User: The target is a DUF2019 domain-containing protein from Bacillales, and the binder is a nanobody.
Target sequence: MEINNLVENCIKSAIEFGVATYEAGESARKRNHLYDKNFKNFKTLKSLGSKGIDELEKLLEHSSDYVKYSAATHLLSVKEEKAKMVLNRLVSKPKGFGFNVDMLIIEWDQGNLREYLG
Starting nanobody, the first reference: QVQLQESGGGSVQAGGSLTLSCAASGYTSPLYIVGWFRQAPGKENEGVAAINTGGGRTTYADSVKGRFTISRDNAKDTVYLRMNSLKPEDTAIYYCASLDLDPSSGWIILYWGQGTQVTVSS

Predicted structure:
Amino acid sequence: MEINNLVENCIKSAIEFGVATYEAGESARKRNHLYDKNFKNFKTLKSLGSKGIDELEKLLEHSSDYVKYSAATHLLSVKEEKAKMVLNRLVSKPKGFGFNVDMLIIEWDQGNLREYLG
Amino acid sequence: QVQLQESGGGSVQAGGSLTLSCAASGYTSPLYIVGWFRQAPGKENEGVAAINTGGGRTTYADSVKGRFTISRDNAKDTVYLRMNSLKPEDTAIYYCASLDLDPSSGWIILYWGQGTQVTVSS
């Protein structure tokens, strides 16, 4: 798959998941499906090595907060300062989304996720 | 695969109490956090409370502080949300969600439960 197509898929899936989870009243089954689809897309992009990481960094500046969140989450283990800078700005977003971002930062700061990712 | 099942929802009058449970299974790591979220029809998903892996750190939405208590029983792999002094504004579907690290794939899993209805009548 060409890297540009994979980046487009990451953008689409991040927005689909975010809208379904935080804005629409979608079922848990659909939310979990969209989560798995989005996570797979970002994992595949990250797996491309430095080229994938460069593309993830560009996505940190995307206009969609959901895209920024997904990119930052997958960059935590390799670009911690940049990823946390973006995540910290997202904590202030509307209640459900910002609350979820805060949960991720808390666990990361306690070192728990770092041992597995890192 | 992580599975989450909420229970304990129901109908109560304003001022009443309910305790919700979130039973978690299928995780491969003890390193996970559980959050409770709620969504009323036509409203945004709202974070309610969260508890970290060890149970030593909790956080609450301002709208529920002093009324709701989150706790976990690691022997039962269950997280509880004790809801006191319930108000009609607390009426919603309550979901638990879990972040977990899958050691076999090396990636963060976020899963949502199916939800349990809480209805508070005046």
The structures and the verdicts on binding discussed here all come from computation; none was measured in a laboratory. Counting residues straight along the nanobody chain, what does L99N in CDR3 do?

Reply: The L99N mutant is predicted to bind about as well as the reference, which stays in place. The binder's Leu99 has no lasting contact with the target, and neither does Asn99. Swapping a greasy side chain for a polar one probably matters little where neither is held against the target.

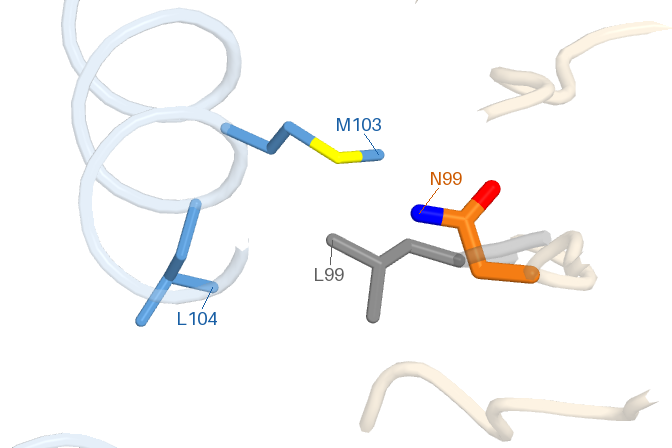
Close-up of L99N near the target's Met103 and Leu104, with the old side chain gray, the new one orange and the target's residues blue. These views use one predicted model apiece and draw its polar contacts as dashes; some don't hold up in repeat predictions, and the text doesn't count them.

User: Next is G106Y, also in CDR3. What does a tyrosine do there?

Reply: This replacement is predicted to diminish binding, so the reference is unchanged. Gly106 makes no lasting contact of its own, and the model cannot place the mutant reliably, so no new contacts can be read. One plausible reason is size: tyrosine brings a bulky ring to a place where glycine has no side chain.

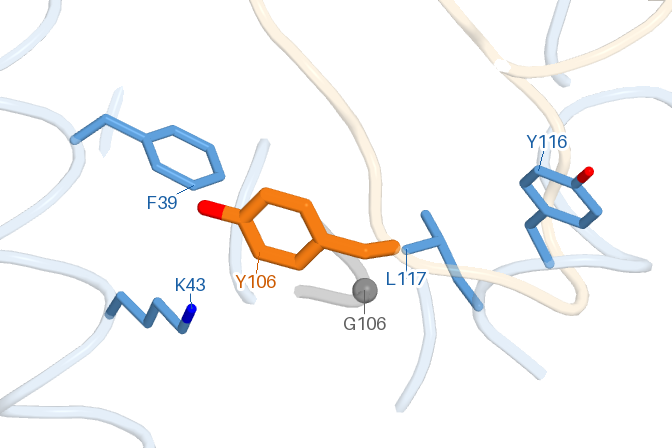
Close-up of G106Y laid onto the earlier design's pose, with the target's Phe39, Lys43, Tyr116 and Leu117.

User: In CDR1, what about I33F?

Reply: The I33F mutant is predicted to bind about equally well, and the reference stays. Both the binder's Ile33 and its replacement Phe33 rest against the target's Met103 and Glu107. Nearby, the binder's Phe37 loses its contact with Met103, and Asn45 loses a side-chain hydrogen bond to the backbone of the target's Thr21. Phenylalanine is also hydrophobic, which may be why the local contacts survive.

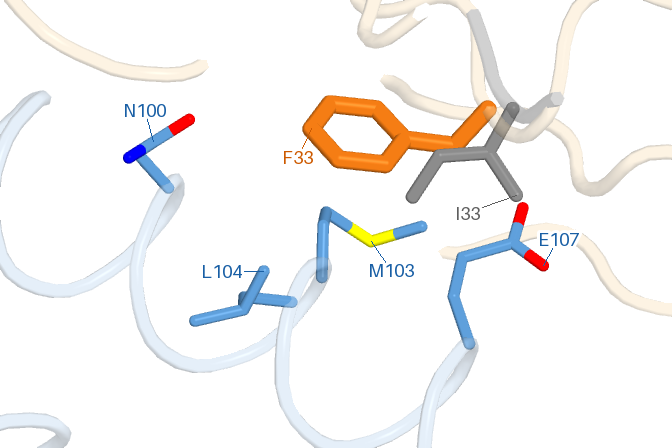
Close-up of I33F beside the target's Asn100, Met103, Leu104 and Glu107.

User: Back in CDR3, how does L101F fare?

Reply: L101F is predicted to bind more weakly, and it is not carried forward. In the reference, the binder's Leu101 lies against the target's Tyr116. The mutant's placement is too uncertain to say what Phe101 touches. The larger aromatic ring may simply fit less well here.

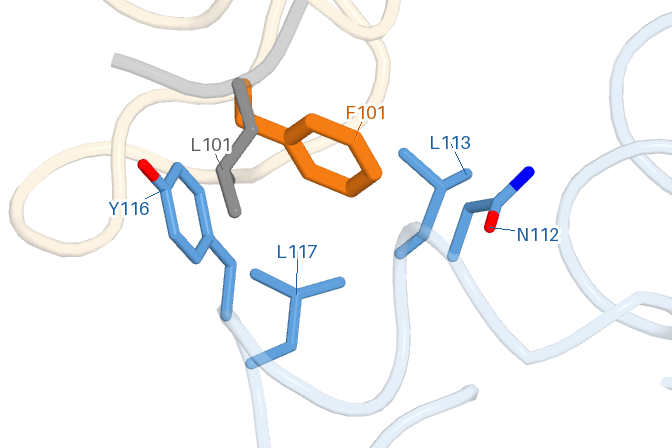
Close-up of L101F laid onto the earlier design's pose, with the target's Asn112, Leu113, Tyr116 and Leu117.

User: And a polar side chain at the same position, L101N?

Reply: That one is predicted to match the reference, without displacing it. Asn101 keeps the contact with the target's Tyr116. Elsewhere the binder's Ile33 reaches Ile106, Tyr95 reaches Arg31 and Ile109 reaches Tyr35, while Gln39 loses its hydrogen bond to Arg31. Taken with L101F, this suggests that a modest size matters more here than greasiness.

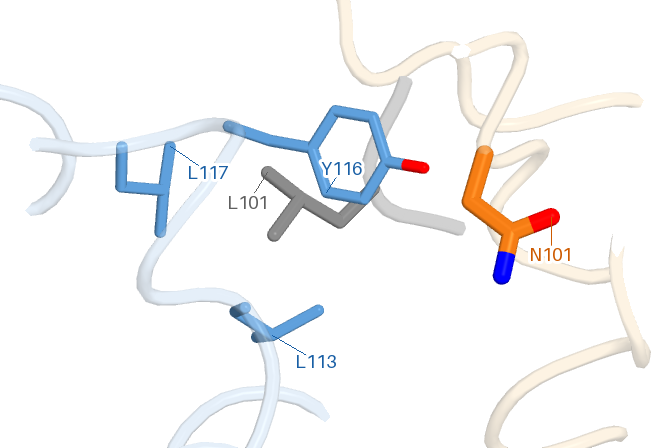
Close-up of L101N with the target's Leu113, Tyr116 and Leu117.

User: What happens with Y111G, near the end of CDR3?

Reply: The Y111G replacement is predicted to diminish binding, and the reference holds. The binder's Tyr111 only grazes the target's Asn32, so lost contact explains little, and the mutant's own pose is unreliable. Glycine removes a large side chain and loosens the backbone, which may unsettle the loop.

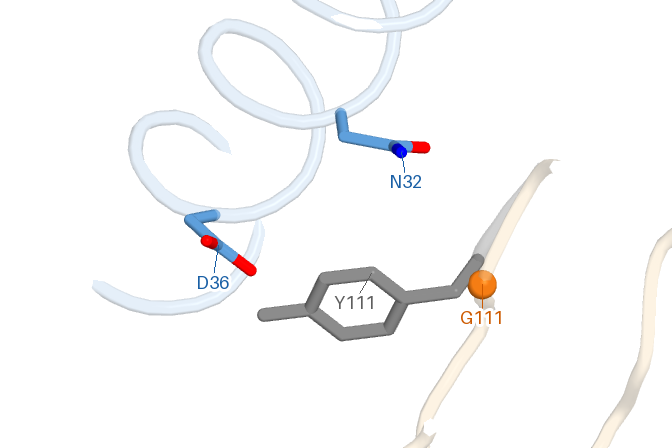
Close-up of Y111G laid onto the earlier design's pose, with the target's Asn32 and Asp36.

User: Now three CDR3 replacements together: P103L, S105L and L110V?

Reply: The triple mutant is predicted to bind more weakly than the reference, which remains. Before the change, the binder's Pro103 and Ser105 lightly meet the target's Tyr116 and Lys43, and Leu110 sits against Tyr35. No dependable pose shows what the new side chains do. The contacts cannot say which replacement is responsible.

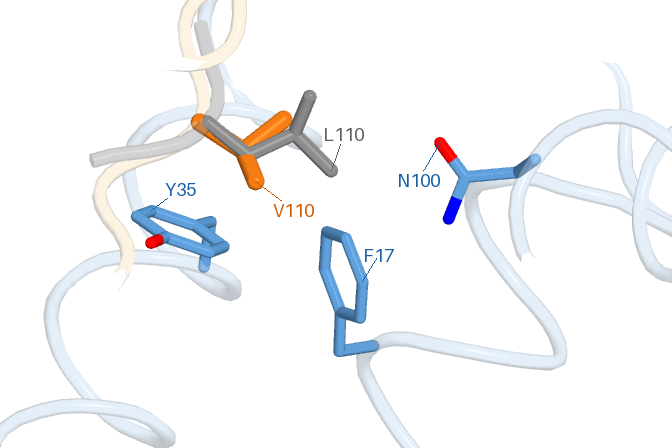
Close-up of L110V laid onto the earlier design's pose, with the target's Phe17, Tyr35 and Asn100.

User: Another trio: I33G in CDR1, with D100N and I109K in CDR3?

Reply: Together they are predicted to boost binding by a large margin, and this mutant becomes the reference. The binder's Gly33 gives up the side-chain contacts with the target's Met103 and Glu107, but its backbone hydrogen-bonds to Glu107. Residue 100 has no lasting contact before or after. Where Ile109 only brushed Tyr35, Lys109 lies against it and forms a salt bridge with Asp36. Opposite charges suit each other there, though the gain belongs to the trio and cannot be divided.

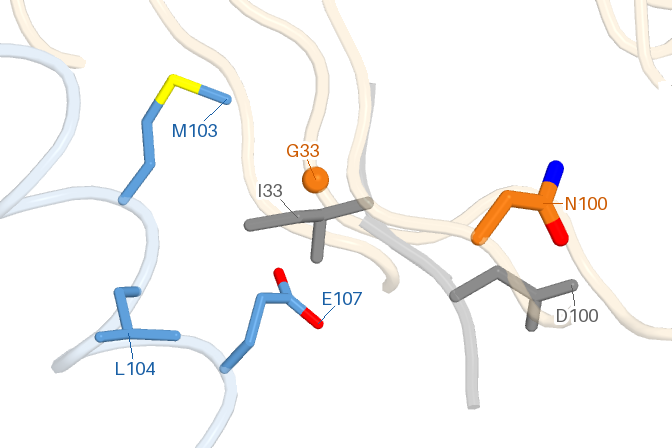
Close-up of I33G and D100N near the target's Met103, Leu104 and Glu107.

User: On that new reference, what do V34M in CDR1 and A50M and T59Y in CDR2 do together?

Reply: The combination is predicted to diminish binding, so it is dropped. Met34 touches the target's Met103 as lightly as Val34 did. Met50 keeps Ala50's contacts with Phe99 and Met103 and adds Asp102, while residue 59 moves from Phe99 to Ile106. In exchange, the binder's Arg57 loses Ile106, Leu110 loses Tyr35 and Trp112 loses Tyr22. Three larger side chains may disturb their neighbors, but none can be singled out.

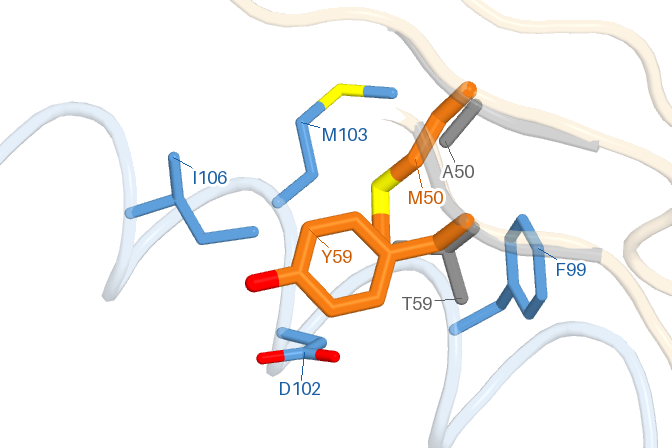
Close-up of A50M and T59Y with the target's Phe99, Asp102, Met103 and Ile106.

User: A single change in CDR1, G35S?

Reply: The G35S mutant is predicted to bind more weakly, leaving the reference as it was. The binder's Gly35 lightly meets the target's Met103; Ser35 also grazes Phe99 and Asn100. Meanwhile the binder's Phe37 loses Met103, and Glu44 moves away from Glu23. Even a small added side chain may crowd this spot.

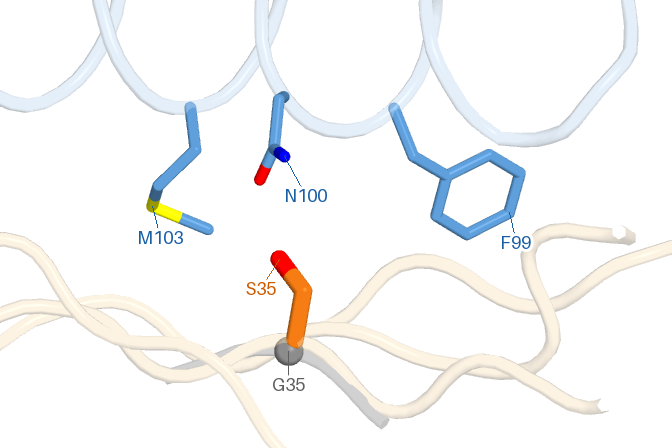
Close-up of G35S with the target's Phe99, Asn100 and Met103.

User: What if the lysine is taken out again, but for serine: K109S?

Reply: K109S is predicted to perform about the same, and the reference keeps Lys109. The salt bridge with the target's Asp36 disappears, and Ser109 only skims Tyr35 and Asp36. The binder's Ile108 gains contact with Phe39, while Glu44 no longer sits near the like-charged Glu23. The salt bridge therefore looks compatible with good predicted binding, but not essential to it.

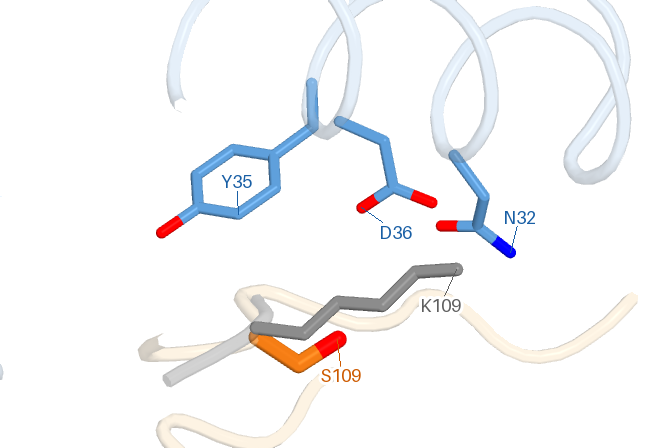
Close-up of K109S with the target's Asn32, Tyr35 and Asp36.

User: In CDR2, what does N52Y do?

Reply: It is predicted to boost binding, and the N52Y mutant becomes the reference. The binder's Asn52 rests on the target's Gln110; Tyr52 instead covers Met103, Ile106 and Glu107. The binder's Glu46 also gains a salt bridge with Lys95, while Thr59 loses Phe99. A broad aromatic ring likely suits the greasy surface of Met103 and Ile106 better than a small polar side chain.

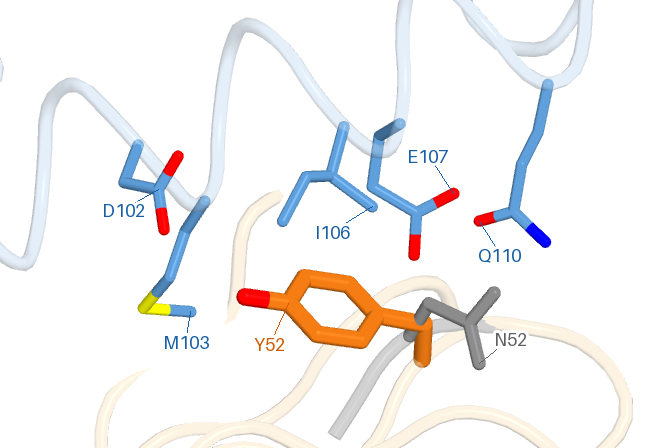
Close-up of N52Y with the target's Asp102, Met103, Ile106, Glu107 and Gln110.

User: And Y32H in CDR1, on top of that?

Reply: The Y32H mutant is predicted to bind more tightly, and it takes over as the reference. The contacts don't explain why. The binder's Tyr32 lies against the target's Glu107, Asn112 and Leu113, whereas His32 makes only light contact with Glu107, Asn112 and Tyr116. The backbone hydrogen bond from the binder's Ile108 to Tyr35 is lost as well.

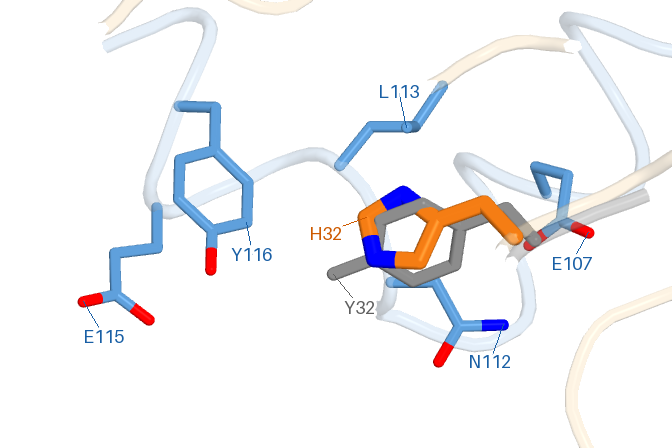
Close-up of Y32H with the target's Glu107, Asn112, Leu113, Glu115 and Tyr116.

User: In CDR3, can the big tryptophan be trimmed with W107L?

Reply: By prediction, W107L binds about as well as the reference, which keeps its tryptophan. Both the binder's Trp107 and Leu107 rest on the target's Phe39 and Lys43. A smaller hydrophobic side chain seems to be enough at this position.

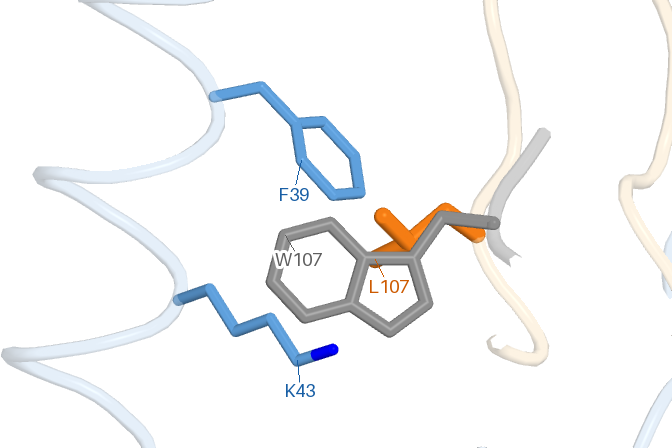
Close-up of W107L with the target's Phe39 and Lys43.

User: What about V34N in CDR1 with L110V and Y111I in CDR3?

Reply: This mutant is predicted to bind far more weakly, and the reference stands. Yet the direct contacts hardly move: residue 34 still grazes the target's Met103, residue 110 still sits against Tyr35, and residue 111 still brushes Asn32. The binder's Ile108 even gains contacts with Tyr35 and Leu117, while Trp112 loses Ala28. The contacts don't account for so large a drop, nor do they show which replacement causes it.

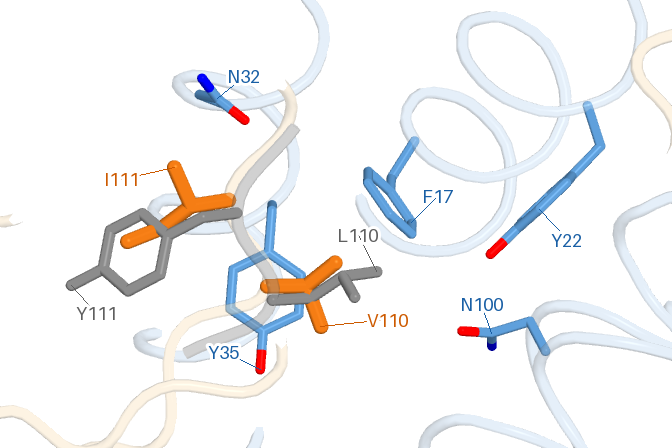
Close-up of L110V and Y111I with the target's Phe17, Tyr22, Asn32, Tyr35 and Asn100.

User: One more at the CDR1 glycine: G35P?

Reply: G35P is predicted to diminish binding, so the reference is kept. Pro35 presses more firmly on the target's Met103 than Gly35 did, but the binder's Phe37 and Ala50 both lose that same residue, and Trp112 loses Tyr22. As with serine, added bulk at this position may push neighbors aside.

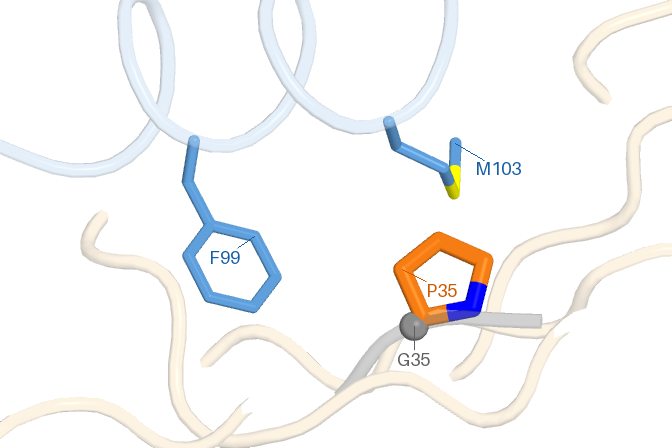
Close-up of G35P with the target's Phe99 and Met103.

User: Which design is the overall best, then?

Reply: It is the Y32H mutant, which also carries I33G, D100N, I109K and N52Y. It is predicted to bind far more tightly than the starting nanobody, and its modelled interface is a confident one.
Final nanobody: QVQLQESGGGSVQAGGSLTLSCAASGYTSPLHGVGWFRQAPGKENEGVAAIYTGGGRTTYADSVKGRFTISRDNAKDTVYLRMNSLKPEDTAIYYCASLNLDPSSGWIKLYWGQGTQVTVSS

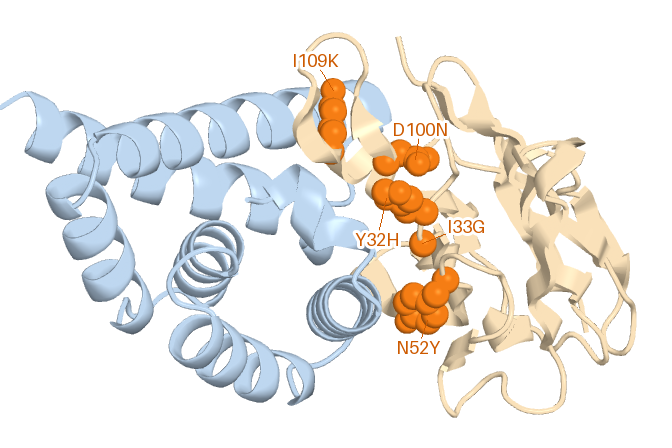
The whole final complex, with the target pale blue, the binder pale orange and the side chains that differ from the start shown as orange spheres.

User: So what does this target want from a binder?

Reply: The predictions favor a broad, mostly hydrophobic contact with a few polar anchors. At binder position 52, they favor an aromatic side chain over the target's Met103 and Ile106. Position 107 needs a hydrophobic one against Phe39 and Lys43, and either tryptophan or leucine serves. Position 101, beside Tyr116, accepts leucine or asparagine but not phenylalanine.

Keep glycine at 35, since both serine and proline are predicted to cost binding, and avoid tyrosine at 106. Keep Tyr111 too: glycine alone is predicted to hurt, while isoleucine was tried only in company. Histidine is favored over tyrosine at 32, for reasons the contacts don't reveal.

At 109, lysine can pair with the target's Asp36, but serine does about as well. Gly33 and Asn100 arrived alongside that lysine, so their separate worth is unknown. The losses involving positions 34, 50, 59, 103, 105 and 110 likewise came from combined changes, which calls for caution there rather than a rule.

The binder's Phe37, against Gly96, Phe99, Asn100 and Met103, and its Trp112, against Thr21, Tyr22, Ala28 and Arg31, also carry much of the modelled interface. Neither was varied, so keeping them is the cautious choice, not a tested one.